Researcher: Which surface does this nanobody cover on its target, a gas vesicle protein from Streptomycetaceae?

The target is MIPTLITLPRTAADEIGPRRPGAIYQNADGRFEVLALITDSREAAQLLRRDSARWAVIVRDTLRPDGQPFAVGSVWTTSDYLLREGRPAYTQAA

The starting binder is EVQLVESGGGVVQPGRSLRLSCAASGFTISDYWMHWVRQAPGKGLEWIGNINDDGNTIYNPSLKSLVTISRDDSTNTLYLQMNSLRAEDTAIYYCARAEPIDDDGYRGNRLAYWGKGTLVTVSS

Predicted starting complex, target first:
């Protein structure tokens, strides 16, 4: 089945940045592979344990071969570096 | 000693269903968040979903209509039910035990336990 593309509000899309499933990015905390995007706010809140969450990115640390999957809600900033592009997962609202 | 052993993989025809098992030992699976992840040949990892310690499930939206995660606490076994299998579902399927994260992403380097994987090949 082709993955469902979803429309995100511009604010959420800006906050997630280029993190798409299959992407690899790096920052001061490490190097992470994106495994999924969760855009249902209720599910994101459960994964992040934060009632106000609107989205979550599921990642793993690629520098640890046994690194666990975990959810992040951190905003994409200029301190993040995209190392590998991922697959499309959503479209941004105009 | 914590161990996770996946089983149930094999060659299946497109359109069929398959249930994978992940037998856990050395810990009680209902005390942890358990995940299924897969890796297609030559591709990166794809998160399928999880089941948390309360038994609630969350799925990757791209797979949500095709998969169901469950567990049997009496046999300490995690399951992945996959339906309407397609060639692109060919992958090694892994189960993993994870700890909940207390803060946003900075402690995600906790050691996780992964099984060795079970291969599912969808081919006619």
């Amino acid at each position: 089945m082709i993955p469902t593309l979803i429309t995100l509000p511009r604010t959420a899309a800006d906050e997630i940045g280029p993190r798409r499933p299959g992407a690899i990015y790096q920052n001061a905390d490490g190097r992470f592979e994106v495994l999924a995007l969760i855009t249902d706010s209720r599910e994101a809140a459960q994964l992040l344990r934060r009632d106000s969450a609107r989205w979550a990115v599921i990642v793993r640390d690629t520098l640890r071969p046994d690194g666990q999957p975990f959810a992040v809600g951190s905003v994409w900033t200029t301190s993040d570096y995209l190392l590998r592009e991922g697959r499309p997962a959503y479209t941004q609202a105009a | 000693e914590v161990q996770l052993v996946e089983s149930g993989g094999g060659v299946v025809q497109p359109g069929r269903s398959l249930r994978l098992s992940c037998a856990a030992s050395g810990f009680t699976i209902s005390d942890y968040w358990m995940h299924w992840v897969r890796q297609a040949p030559g591709k990166g990892l794809e998160w399928i979903g999880n089941i948390n310690d309360d038994g609630n499930t969350i799925y990757n939206p791209s797979l949500k209509s095709l998969v169901t995660i469950s567990r049997d606490d009496s046999t300490n076994t995690l399951y992945l039910q996959m339906n309407s299998l397609r060639a692109e579902d060919t992958a090694i399927y892994y189960c993993a035990r994870a700890e909940p994260i207390d803060d946003d992403g900075y402690r995600g380097n906790r050691l996780a336990y992964w099984g060795k994987g079970t291969l599912v090949t969808v081919s006619s």

Modeller: It covers several strands, a helix including Glu43 and Leu47, and a loop spanning Arg64 to Pro69. All structures and outcomes here are computed rather than measured, so real binding may differ. Numbering is sequential along each chain, and each variant is compared with the template, the best design so far.

Researcher: Does Asn50 to Ser, in the binder's CDR2, hurt or help?

Modeller: It is predicted to hurt badly. Asn50 only grazes the target's Leu47, yet with serine the binder cannot be placed reliably. That light contact doesn't explain the loss.

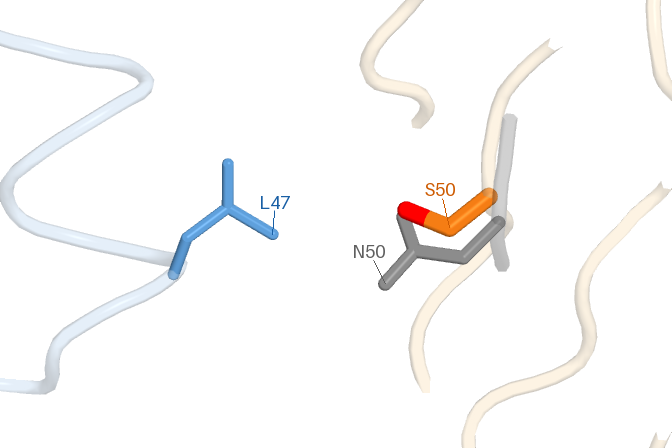
Asn50 to Ser beside target Leu47, with the old side chain gray, the new one orange and target residues blue. Each close-up shows one of several predicted models, with close polar atoms joined by dashes; the description keeps to bonds found in a majority of the models.

Researcher: Does Asn109 to Ser, in CDR3, strengthen or weaken the complex?

Modeller: It weakens the modelled complex. A backbone hydrogen bond to the target's Arg64 dwindles to a faint contact. New packing elsewhere, on target Pro69, Ile38 and Phe32, apparently cannot compensate.

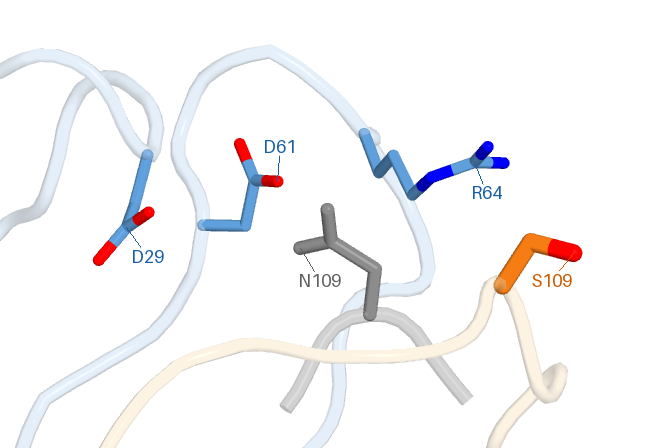
Asn109 to Ser, with target Asp29, Asp61 and Arg64.

Researcher: Does Glu99 to Asp, in CDR3, give the target a stronger partner?

Modeller: No, a weaker one is predicted. The backbone hydrogen bond to target Gln68 survives, but the binder's Trp114 stops resting against target Asp66. The shorter side chain may act indirectly.

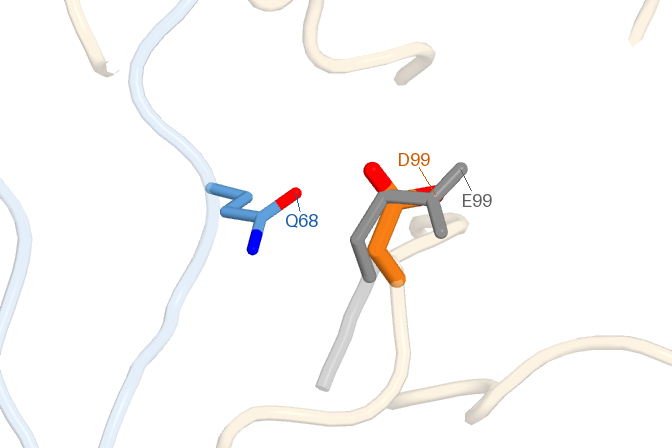
Glu99 to Asp, with target Gln68.

Researcher: How is binding affected by Ile58 to Leu, in CDR2?

Modeller: Very negatively, in the prediction. Isoleucine lies against Glu43, Gln46 and Leu47 on the target's helix. Leucine, branched differently, loses Gln46, while binder Pro61 gains target Ile38. These small shifts hardly explain so large a drop.

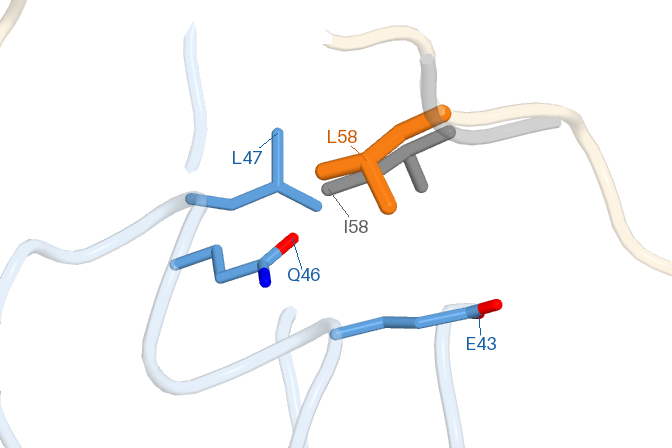
Ile58 to Leu, with target Glu43, Gln46 and Leu47.

Researcher: Does the Asn50 to Arg variant bind more tightly than the template?

Modeller: No, it is expected to bind far less tightly. Where asparagine brushed target Leu47, arginine leaves no dependable binding arrangement. Small serine did the same, so bulk alone is an unlikely cause.

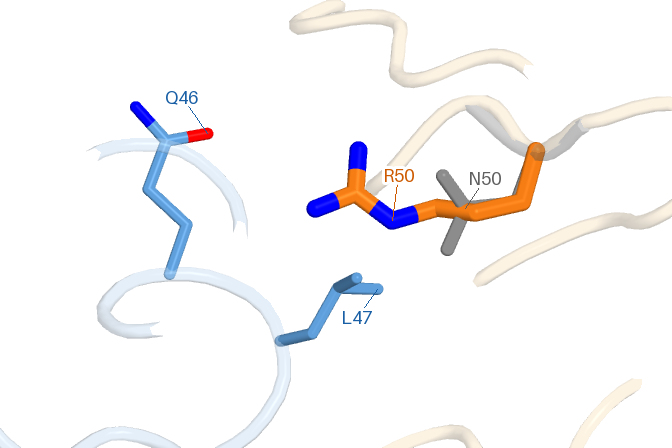
Asn50 to Arg, laid onto the earlier design's pose, with target Gln46 and Leu47.

Researcher: Does Ile101 to Pro, in CDR3, hurt or help?

Modeller: It helps predicted binding, and this variant becomes the template. Isoleucine leaned on target Phe70, whereas proline sits against target Arg49 and makes a backbone hydrogen bond to it. Proline's ring restricts the backbone, which may hold the loop in a suitable shape.

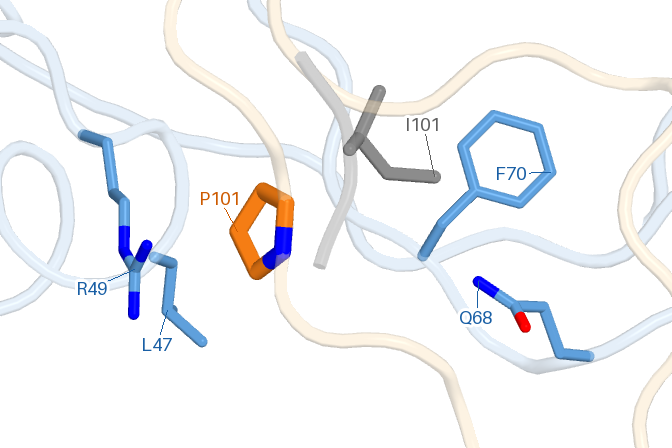
Ile101 to Pro, with target Leu47, Arg49, Gln68 and Phe70.

Researcher: Does Tyr106 to Asn, in CDR3, strengthen or weaken the complex?

Modeller: Neither, as modelled, so tyrosine stays. In this template it rests on target Gln68, while asparagine finds no lasting contact. The ring's packing seems dispensable.

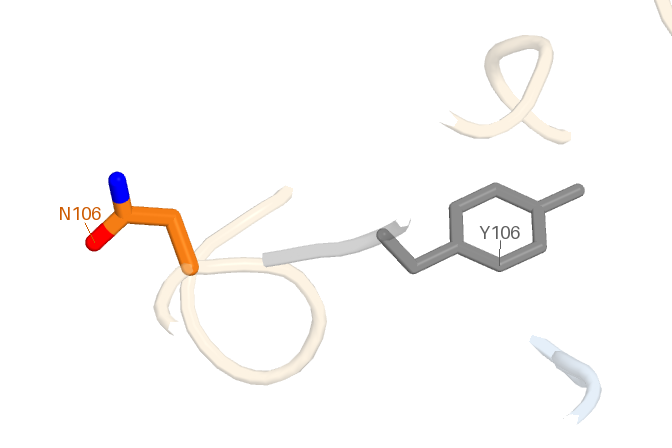
Tyr106 to Asn, with the old binder laid onto the new pose.

Researcher: Does Leu111 to Arg, in CDR3, give the target a stronger partner?

Modeller: Yes, a stronger one is predicted, and the mutation is kept. Leucine only skimmed target Asp66 and Gln68. Arginine lies against Asp66 and forms a salt bridge with it, which probably outweighs having the target's positive Arg64 nearby.

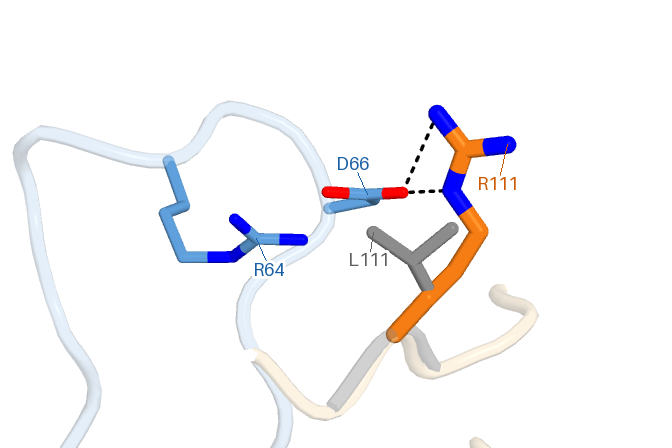
Leu111 to Arg, with target Arg64 and Asp66.

Researcher: How is binding affected by Glu99 to Gln?

Modeller: Predicted binding hardly changes, so the template stands. The backbone bond to target Gln68 persists, although binder Arg111 loses its salt bridge. Glutamine keeps glutamate's length without its charge, so the earlier aspartate result suggests that length matters more here.

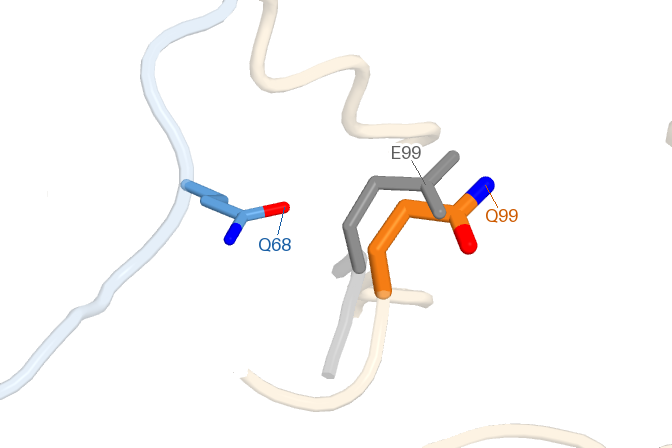
Glu99 to Gln, with target Gln68.

Researcher: Does the Asn109 to Glu variant bind more tightly?

Modeller: No, about as tightly by prediction, and asparagine stays. Despite its opposite charge, glutamate merely grazes target Arg64, and the backbone bond disappears. Serine also lost that bond and fared worse, so the bond alone cannot explain both outcomes.

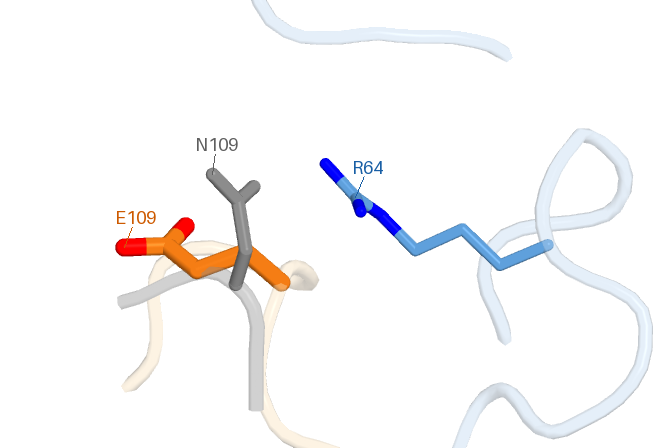
Asn109 to Glu, with target Arg64.

Researcher: On the current template, does Ile58 to Leu hurt or help?

Modeller: Neither, in this prediction, and it isn't adopted. Leucine again keeps target Glu43 and Leu47 but loses Gln46. Binder Pro61 again gains target Ile38, and Arg111's salt bridge goes. The mutation's cost seems to depend on the rest of the binder.

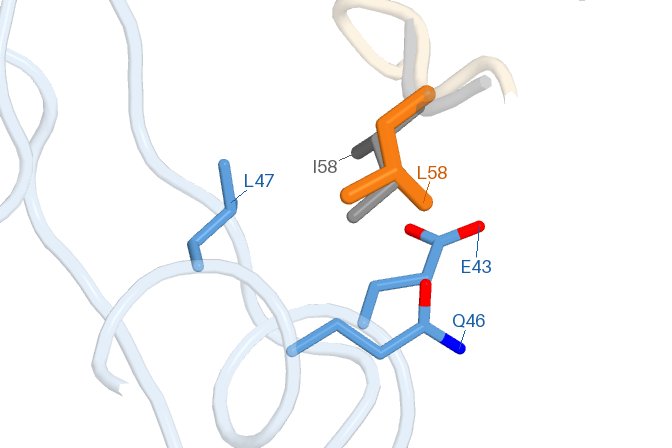
Ile58 to Leu, with target Glu43, Gln46 and Leu47.

Researcher: Does His35 to Tyr, in CDR1, strengthen or weaken the complex?

Modeller: It greatly weakens the modelled complex. Histidine sits against target Pro69, which tyrosine scarcely meets. Binder Asp53 loses a salt bridge to target Arg49, and binder Trp114 loses its packing on Asp66 and its hydrogen bond to Gly67. Despite new contacts with target Leu37 and Gln68, the larger ring probably unsettles the interface.

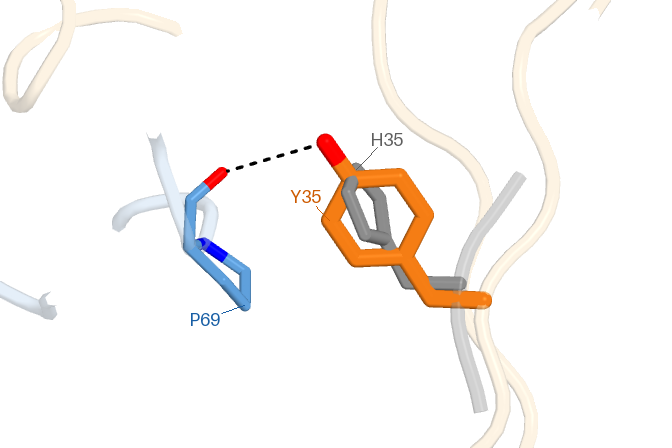
His35 to Tyr, with target Pro69.

Researcher: Does Tyr106 to Ser give the target a stronger partner?

Modeller: Yes, a stronger one is expected, and it becomes the template. Tyrosine here lay on target Phe70, and serine has no steady partner. However, binder Gly108 gains a backbone hydrogen bond to target Gln68, and binder Asn109 packs against and hydrogen bonds to target Asp61. Asparagine also removed the ring, without benefit on an earlier template, so serine in particular may let the loop settle.

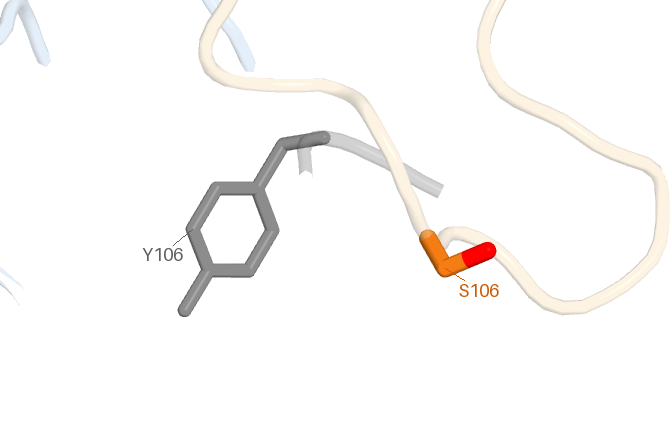
Tyr106 to Ser, with the old binder laid onto the new pose.

Researcher: How is binding affected by Ala98 to Ser, in CDR3?

Modeller: Negatively, as computed. Both residues sit against target Gln68, but binder Arg110 loses its backbone bond to that residue, and binder Asn109 loses its hydrogen bond to Arg64 and its packing on Phe70. The added hydroxyl may disturb the loop's fit.

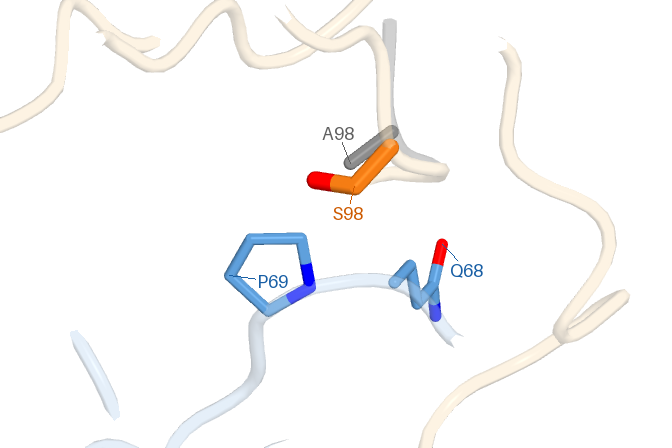
Ala98 to Ser, with target Gln68 and Pro69.

Researcher: Does the Arg107 to Asn variant, in CDR3, bind more tightly?

Modeller: No, predicted binding is about equal, so arginine stays. It only brushes target Gln68, and asparagine makes no persistent contact, suggesting that this side chain contributes little.

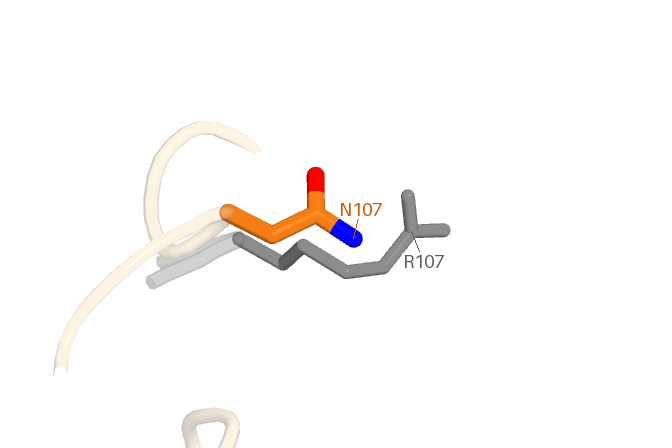
Arg107 to Asn in the binder.

Researcher: Does Asn50 to Tyr hurt or help?

Modeller: Neither, by prediction, so the template stands. Tyrosine turns a glancing contact with target Leu47 into real packing, without a net gain. Its ring may suit leucine better than serine or arginine did, though those variants had a different template.

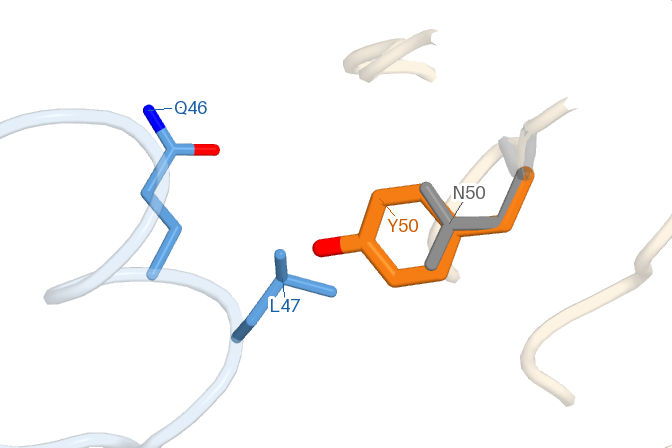
Asn50 to Tyr, with target Gln46 and Leu47.

Researcher: Which design comes out best overall?

Modeller: The one combining Ile101 to Pro, Leu111 to Arg and Tyr106 to Ser. It is predicted to be far better than the start, with a confidently modelled interface.

Its sequence is EVQLVESGGGVVQPGRSLRLSCAASGFTISDYWMHWVRQAPGKGLEWIGNINDDGNTIYNPSLKSLVTISRDDSTNTLYLQMNSLRAEDTAIYYCARAEPPDDDGSRGNRRAYWGKGTLVTVSS

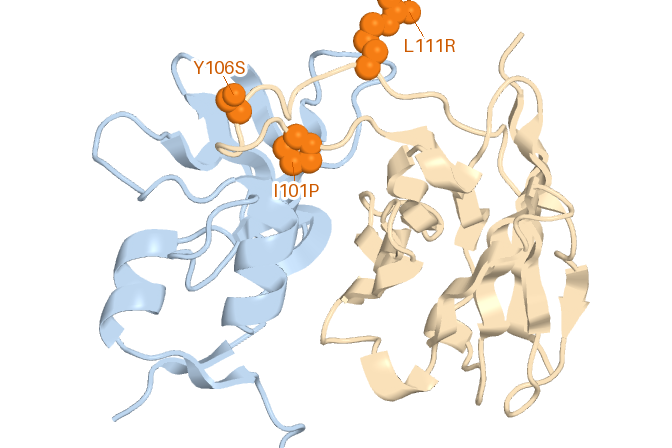
The final complex, with the target pale blue, the binder pale orange and the side chains that differ from the start as orange spheres.

Researcher: What does this target want from a binder?

Modeller: The predictions favor hydrophobic framework residues, Leu45 and Trp47, on the target's strands. Against its helix they favor Trp33 and Ile58 for packing, with Lys64 pairing with target Glu43. The target's loop is held by binder His35 and Trp114, and by CDR3 backbone bonds to Asp66 and Gln68.

Within CDR3, they favor alanine at 98, a side chain of glutamate's length at 99, proline at 101, serine at 106, asparagine at 109 and a positive arginine at 111 facing target Asp66. They disfavor tyrosine at 35, aspartate at 99 and serine at 98 or 109. On the starting binder at least, they also argue against serine or arginine at 50 and leucine at 58.